The surface this binder covers is mostly one face of a target helix. Small alanines and a leucine line the middle of that face, with glutamines, glutamates and arginines around them. Beside the helix lie a short loop containing a proline and the edges of a few strands, which add both positive and negative charge. The target is a TNase-like domain-containing protein from Alphaproteobacteria, and the binder is a minibinder of 79 residues. Structures and outcomes alike are computed: each effect comes from comparing modelled interfaces, and nothing here has been measured.

Target sequence: MFARHIMAICASMMIAPSAWAEEEKLPGPIPARVIRVVDGDTVTVRARIWLGQDVETSVRLSGIDTPEKRGKCEAERQAALQAEAFTAARAAPDSLVFLHDVIADKYGKRVVARILSAQGEDLGRALIAARLARPYDGGHKDGWCGN
Starting binder: DNYDNRSLSFEKIEGGYKIILKDGKDTYTFYVYSANDVLGLMYVLAKYGKKYRKLLKQLYEFAKKNNIPVPEKLIKALQ

Computed backbone of the complex, before any changes:
């Protein structure tokens, strides 16, 4: 019987705060092939994220609001179809686009990003300039029906 | 009322066309200035399948008349 040799190893387990909690953002450009246009502000793409590795995802255009196809008034529903056609002209199925500033959408399997056409046109800015979208930062949405 | 009220009309304008889609009492106006604008509208109509197939065929003939190459996916949607 005799003394127990206890080696006290003091391991400081300091987990850096926020390093793993920060919102993940991919600045891009991420090349992507358009699969289909869902509506004026949403496109499904196959994105090339790494060498030979693709991810299929829906992309919502960041920073904008477009009219809804199921909107409460005819004017909104008509503007929604115009916005969809505008987007399809610039991000047609099978065309190449580039994703920038990509973040995950908390509530689904889609991402929020800027989309640049192969010609370098920012699709969200083009929609706003055509009056088919409005700037949107996540606050209150104005209606599309003029009431 | 005429319950089969779906039509496309085409109005030549400076640099392109004004295309008006009438569907019953609904009217949709599209301005096309390039081949891509026409193809974009074709993709929208194609999503509606049978509902707009006659109009999609009409728009396809317009594209052919204007020497716009139409992708095979859209040609298949005419069926």
């Amino acid at each position: 019987m005799f003394a127990r040799h206890i080696m006290a190893i003091c391991a400081s387990m300091m987990i850096a705060p926020s390093a793993w909690a920060e919102e993940e953002k991919l600045p891009g450009p991420i090349p992507a092939r358009v699969i289909r246009v869902v509506d004026g502000d949403t496109v499904t793409v196959r994105a090339r994220i790494w060498l030979g590795q693709d991810v299929e995802t829906s992309v919502r255009l960041s920073g904008i609001d477009t009219p809804e196809k199921r909107g409460k008034c005819e004017a909104e529903r008509q503007a929604a179809l115009q916005a969809e056609a505008f987007t399809a002209a610039r991000a047609a199925p099978d065309s190449l686009v580039f994703l920038h500033d990509v973040i995950a959408d908390k509530y689904g399997k889609r991402v929020v990003a800027r989309i640049l056409s192969a010609q370098g046109e920012d699709l969200g800015r083009a929609l706003i300039a055509a009056r088919l979208a409005r700037p949107y930062d996540g606050g209150h949405k104005d209606g599309w029906c003029g009431n | 009322d005429n319950y089969d009220n779906r039509s496309l009309s085409f109005e030549k304008i400076e640099g392109g066309y004004k295309i008006i889609l009438k569907d019953g009492k609904d009217t949709y106006t599209f301005y096309v200035y390039s081949a891509n604008d026409v193809l974009g509208l074709m993709y929208v109509l194609a999503k509606y399948g049978k509902k707009y197939r006659k109009l999609l065929k009409q728009l396809y003939e317009f594209a052919k008349k204007n020497n716009i190459p139409v992708p095979e996916k859209l040609i298949k949607a005419l069926q």

In the starting model, the binder meets the target with its third strand and its first helix. On the strand, the backbones of binder T27 and T29 hydrogen-bond to target Q78 and Q82. Binder Y28 rests against target Q78 and L81, and binder F30 covers target L81, Q82 and A85. Binder D26 sits near target E74, an unfavorable pairing of two negative charges.

On the helix, binder D37 forms a salt bridge with target R90, and binder K47 forms one with target E84. The K47 side chain also hydrogen-bonds to the backbone of target V37 and V38, although target K69, another positive charge, is close by. Binder V44 nestles against target L81, E84 and A85, binder Y48 touches target L81, and binder Y43 lies on target A92 and P93.

Each step below makes one or two substitutions in the running best, which at first is the starting binder. A variant replaces the running best only if it is predicted to bind better.

Step 1 is L41→Y, in the binder's first helix. Basically, this substitution is predicted to push binding sharply downward, so the starting binder remains the running best. L41 makes only slight contact with target A85, yet with Y41 the model no longer settles on a clear way for the two proteins to dock. Tyrosine is larger than leucine and carries a polar hydroxyl, so a likely reason is that this spot has no place for it.

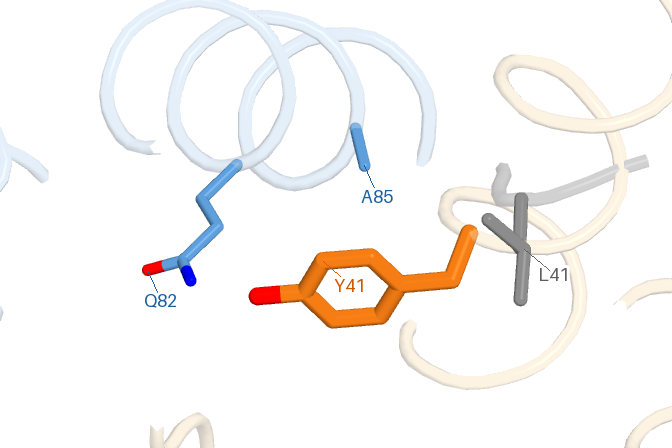
Close-up of L41→Y near target Q82 and A85, with the old side chain in gray, the new one in orange and the target's residues in blue. The close-ups each come from a single predicted structure, whose polar contacts are dashed; the text counts only contacts that most of the models share.

Step 2 is T27→H, in the binder's third strand. With this substitution, the binder is expected to bind about as tightly as before, and the running best is kept. T27 holds target Q78 through its backbone, and H27 does the same. Since that bond does not depend on the side chain, it is perhaps unsurprising that the swap changes so little.

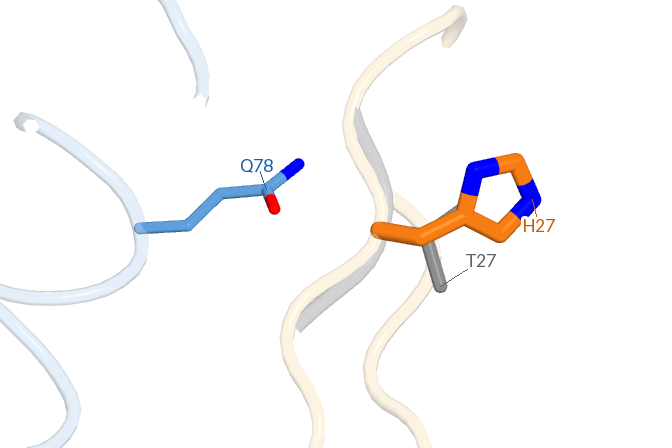
Close-up of T27→H beside target Q78.

Step 3 pairs D26→E with T29→P, both in the binder's third strand. The double variant is thought to leave this binder better able to bind the target, and it becomes the running best. E26 is still near the like charge of target E74, but it now also forms a salt bridge with target R77. P29 keeps the backbone hydrogen bond to target Q82 and adds contact with target Q78. Against that, binder V44 and Y48 lose their contacts with target L81. The gain plausibly reflects the new charge pairing, the new proline contact or both; the two substitutions arrive together, so neither can be credited alone.

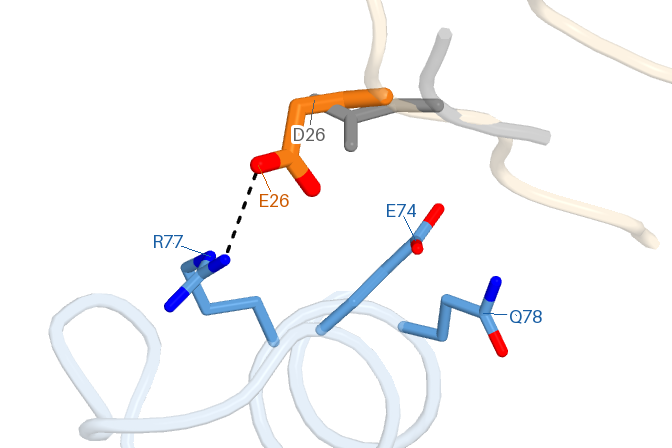
Close-up of D26→E near target E74, R77 and Q78.

Step 4 pairs Y31→H, in the third strand, with N36→T, at the start of the binder's first helix. Y31→H with N36→T vs. the running best (predicted binding): a large advantage to the running best, which stays in place. Y31 only grazes target Q82, while N36 lies against target A89. In the variant, neither H31 nor T36 has a dependable contact, because the predicted docking becomes uncertain. The pair leaves open which substitution does the damage.

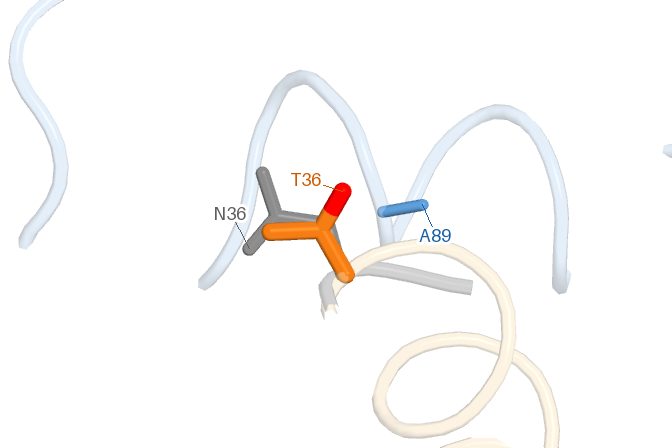
Close-up of N36→T beside target A89.

Step 5 pairs Y31→F, in the third strand, with K47→F, in the first helix. The double variant of the binder is predicted to lose a great deal of affinity, and it is set aside. K47 has a salt bridge with target E84 and a side-chain hydrogen bond to the backbone of target V38, which outwardly make up for the nearby positive charge of target K69. Phenylalanine has no charge and cannot hydrogen-bond through its side chain, so F47 can replace neither interaction. That may explain much of the loss, but Y31 changes too, and the model gives no clear docking from which to separate the effects.

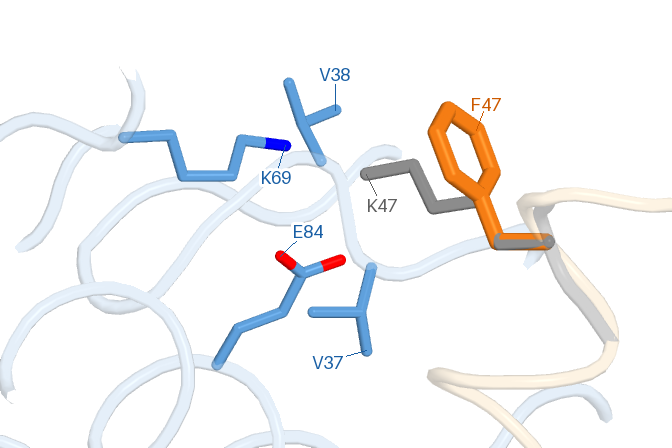
Close-up of K47→F, with the variant laid onto the earlier design's pose, near target V37, V38, K69 and E84.

Step 6 is Y43→W, in the binder's first helix. Basically, this substitution is predicted to push binding upward, and W43 joins the running best. Y43 rests on target A92 and P93; W43 keeps the contact with target P93 but not the one with A92. Tryptophan offers a larger aromatic surface than tyrosine, and flat aromatic rings often sit well against proline. That probably outweighs the lost alanine contact.

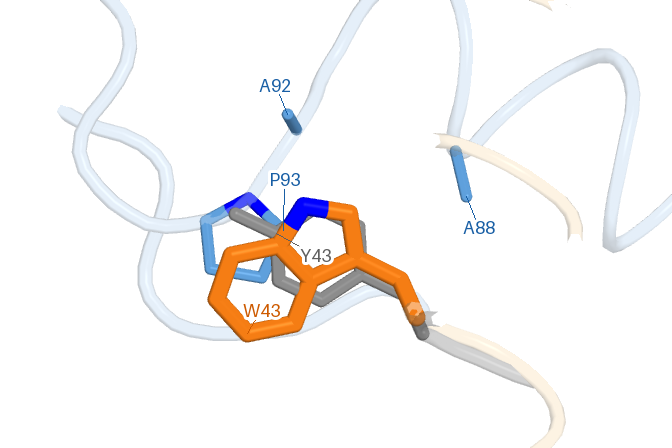
Close-up of Y43→W near target A88, A92 and P93.

Step 7 is P29→S, at a third-strand position already altered in step 3. With this substitution, the binder is expected to bind far less tightly, so P29 stays. S29 retains the backbone hydrogen bond to target Q82, but the contact between P29 and target Q78 disappears, as does the one between binder N36 and target A89. Serine is smaller and more polar than proline, and it probably gives up useful nonpolar surface here.

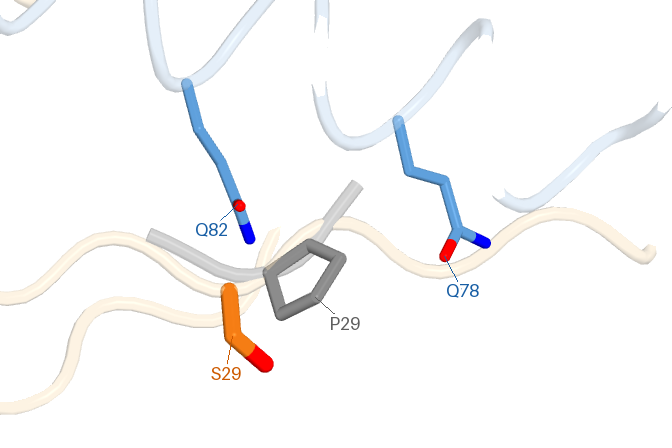
Close-up of P29→S near target Q78 and Q82.

Step 8 is S9→A, in the binder's first strand. The variant is thought to leave this binder better able to bind the target, and A9 is carried forward. Neither S9 nor A9 has a steady contact with the target, so the interface does not explain the gain. An indirect effect through the binder's own fold is possible, but the contacts cannot confirm it.

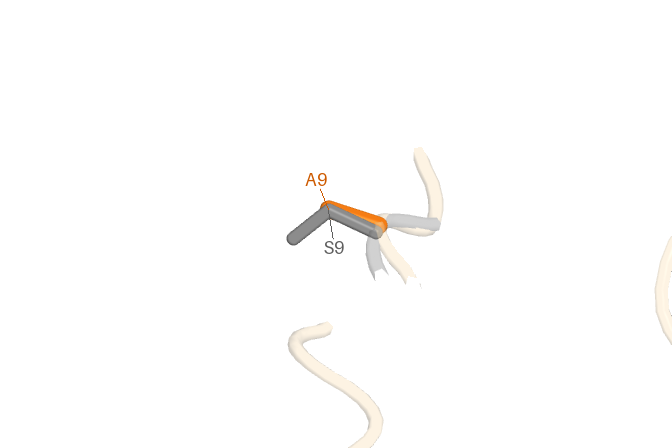
Close-up of S9→A, where no target residue is close enough to be drawn.

Step 9 pairs F30→M, in the third strand, with V44→Y, in the first helix. F30→M with V44→Y vs. the running best (predicted binding): a large advantage to the running best, which is retained. F30 covers target L81, Q82 and A85, and V44 fits against target L81, E84 and A85. In the variant, the binder is modelled on a different part of the target. There M30 touches target L26, P27, G28 and W50, while Y44 lies on target E24, L26 and L51 and hydrogen-bonds to the backbone of W50. Replacing both central nonpolar residues may remove what holds the binder in its original place, though the pair does not show which one matters more.

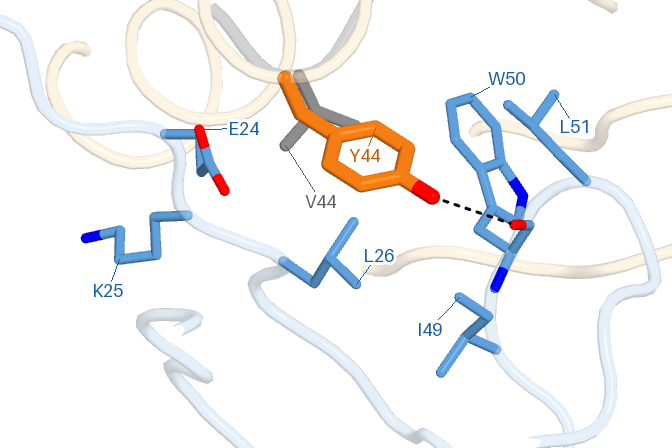
Close-up of V44→Y, with the old binder laid onto the new pose, near target E24, K25, L26, I49, W50 and L51.

Step 10 pairs E26→R, in the third strand, with W43→I, in the first helix. This double variant of the binder is predicted to lose much of its affinity, and the running best is unchanged. E26 pairs with target R77; R26 instead lies against target E74, and the salt bridge is gone. W43 rests on target P93, whereas I43 shifts to target A88. Binder P29 also loses target Q78, and binder K73, in the third helix, loses its packing on target D94. Isoleucine has no aromatic ring to offer the proline, and arginine brings a positive charge near target R77, so either change could contribute.

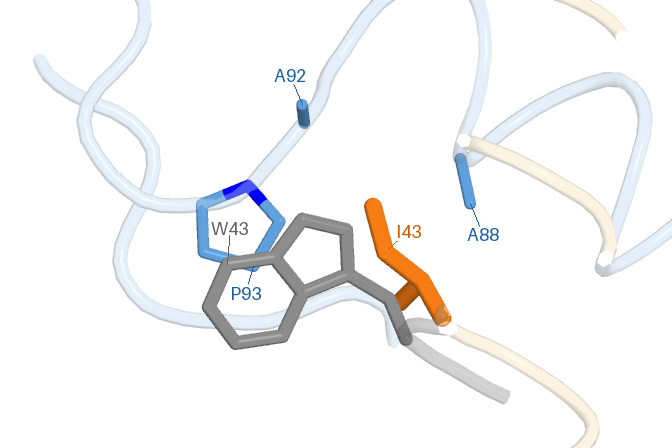
Close-up of W43→I near target A88, A92 and P93.

Step 11 pairs L41→I with K47→P, both in the binder's first helix. Basically, this pair is predicted to push binding steeply downward, and neither substitution is kept. L41 has only its light contact with target A85, while K47 has the salt bridge to target E84 and the hydrogen bond to the backbone of target V38. The variant has no clearly predicted docking. Proline lacks lysine's charge and is known for disrupting helices, so P47 is a plausible cause, though I41 cannot be cleared.

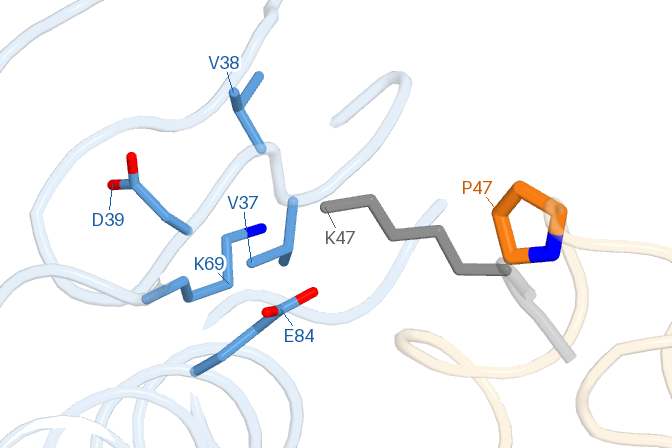
Close-up of K47→P, with the variant laid onto the earlier design's pose, near target V37, V38, D39, K69 and E84.

Step 12 is D37→L, in the binder's first helix. With this substitution, the binder is expected to bind far less tightly, so D37 remains. Its salt bridge with target R90 cannot survive the change, because leucine is uncharged, and the model finds no settled docking for the variant. Losing the partner of a buried or partly buried charge is often costly, and the loss of this pairing is the likeliest reason.

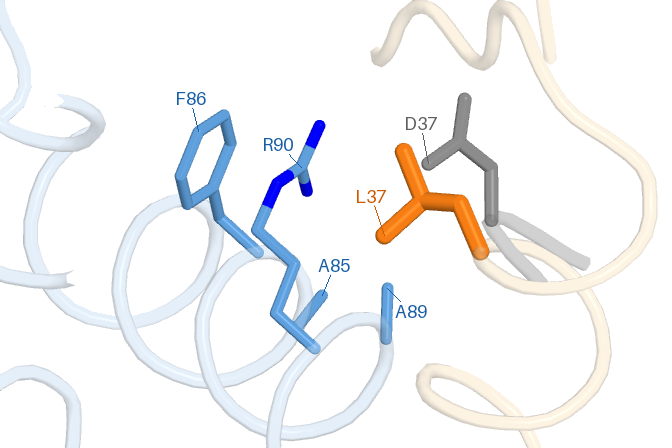
Close-up of D37→L, with the variant laid onto the earlier design's pose, near target A85, F86, A89 and R90.

Step 13 is F30→L, in the binder's third strand. The variant is thought to leave this binder much less able to bind the target, and F30 is kept. F30 spreads over target L81, Q82 and A85, while L30 yields no reliable arrangement at all. Leucine is also nonpolar, so greasiness alone does not seem to be enough; the broad aromatic ring is probably what this patch needs.

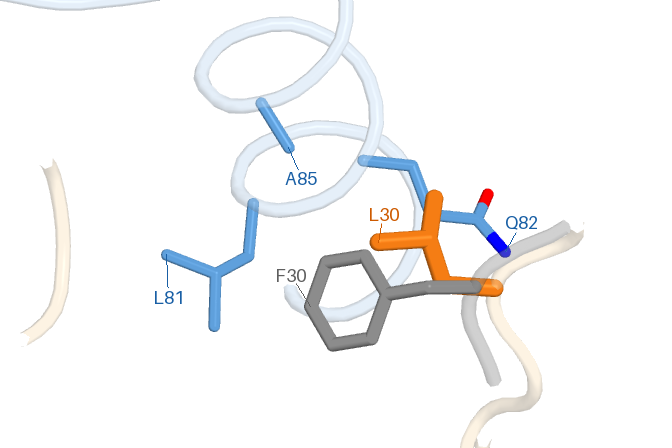
Close-up of F30→L, with the variant laid onto the earlier design's pose, near target L81, Q82 and A85.

Step 14 is P29→H, in the binder's third strand. P29→H vs. the running best (predicted binding): a large advantage to the running best, which keeps its proline. H29 still hydrogen-bonds through its backbone to target Q82, but it loses the contact P29 has with target Q78. Histidine is bigger than proline where serine is smaller, yet both are more polar and both lose that contact, so the compact nonpolar ring seems to be what counts.

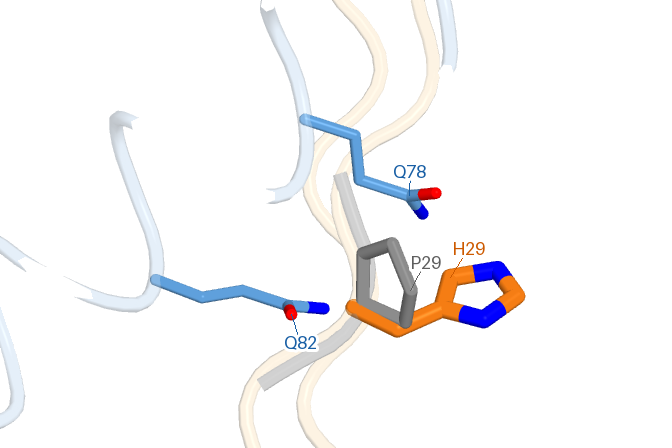
Close-up of P29→H near target Q78 and Q82.

Step 15 is V44→I, in the binder's first helix. The variant of the binder is predicted to lose a large share of its affinity, and V44 stays. V44 touches target L81, E84 and A85, but with I44 the docking is no longer clearly defined. Isoleucine is just as nonpolar and only slightly larger, which suggests that there is little spare room at this point.

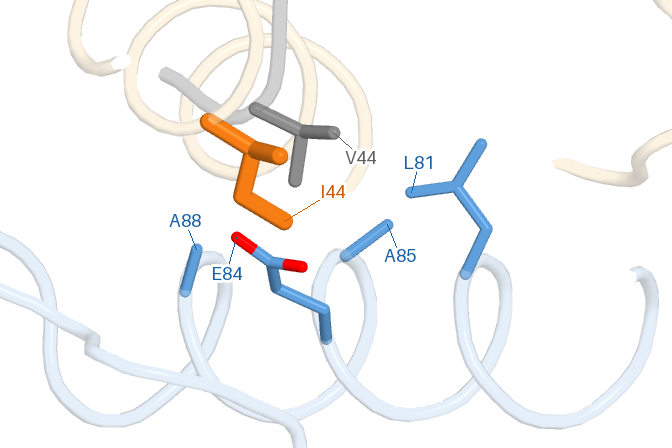
Close-up of V44→I, with the variant laid onto the earlier design's pose, near target L81, E84, A85 and A88.

Step 16 pairs G40→A, in the first helix, with K73→S, in the third helix. Basically, the pair is predicted to push binding strongly downward, and the running best stands. G40 lies close to target A85, A88 and A89 with only light contact, and K73 forms a salt bridge with target D94. Alanine adds bulk at a tight-looking spot, while serine removes a positive charge. Either could account for the loss, and the uncertain docking does not separate them.

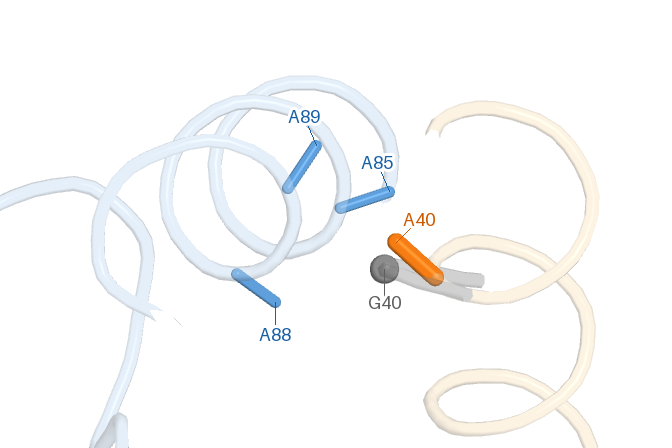
Close-up of G40→A near target A85, A88 and A89.

Step 17 is K73→H, in the binder's third helix. With this substitution, the binder is expected to bind far less tightly, and K73 is kept. K73 both packs against target D94 and forms a salt bridge with it, whereas H73 has no dependable contact. Histidine is shorter than lysine and mostly uncharged at neutral pH, so it is probably a poor partner for the aspartate.

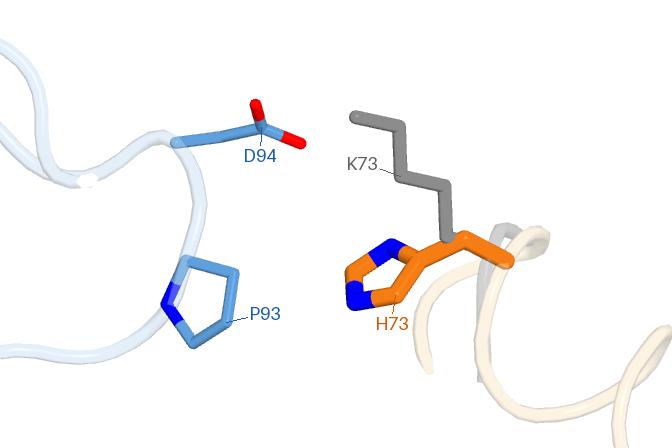
Close-up of K73→H, with the variant laid onto the earlier design's pose, near target P93 and D94.

Step 18 is N36→L, at the start of the binder's first helix. The variant is thought to leave this binder much less able to bind the target, so N36 remains. N36 lies against target A89, and L36 keeps only a trace of that contact. Leucine is larger and lacks asparagine's polar group, either of which may matter, but one weakened contact does not fully explain so large a loss.

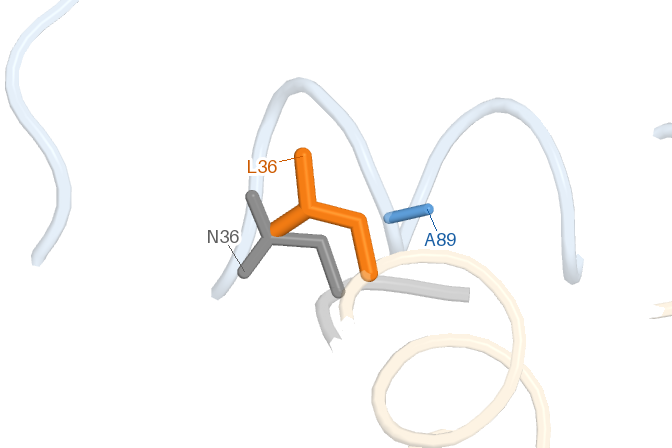
Close-up of N36→L beside target A89.

The overall best is therefore the variant adopted at step 8. It carries D26→E, T29→P, Y43→W and S9→A, and it is predicted to bind far more tightly than the starting binder, with a clearly defined docking. Whether it binds in reality is unknown.

Best binder: DNYDNRSLAFEKIEGGYKIILKDGKETYPFYVYSANDVLGLMWVLAKYGKKYRKLLKQLYEFAKKNNIPVPEKLIKALQ

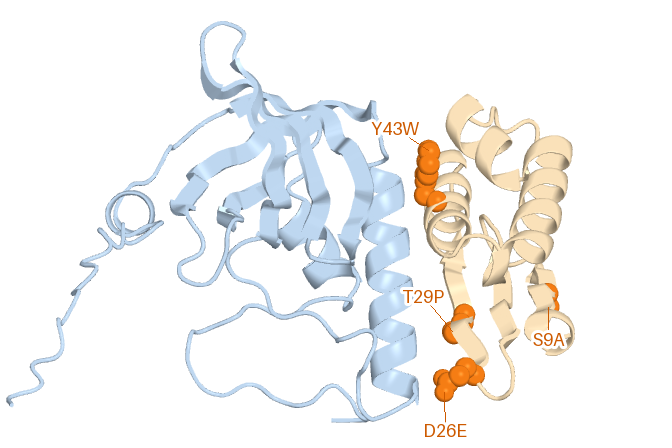
The whole final complex, with the target in pale blue, the binder in pale orange and the side chains that differ from the start shown as orange spheres.

For this target, the predictions favor a binder that matches both the nonpolar middle of the helix and the charges around it. In the middle, position 30 calls for phenylalanine: leucine alone is predicted to be much worse, and methionine fares badly in a pair. Position 44 calls for valine, since even isoleucine seems too large. Position 43 favors a broad aromatic residue over target P93, with tryptophan preferred to tyrosine. At position 29, proline is favored over serine and histidine, both of which keep the backbone bond to target Q82 but lose target Q78.

Around the edge, the charges should be opposite to those of the target. A negative residue at position 37 suits target R90, and a positive one at position 73 suits target D94. Lysine at 47, facing target E84, and glutamate at 26, facing target R77, look useful for the same reason, but their substitutions were tried only in pairs, so the evidence is less direct.

Asparagine at 36 is favored over leucine, and leucine at 41 over tyrosine, even though both positions make modest contacts. Glycine at 40 and tyrosine at 31 are best left alone until they are tested singly. Position 27 tolerates histidine, as its bond comes from the backbone, and alanine at 9 is predicted to help for reasons the interface does not show. What to avoid, then, is extra bulk against the target's alanines, polar replacements at position 29, and the loss of a charge that already has a partner.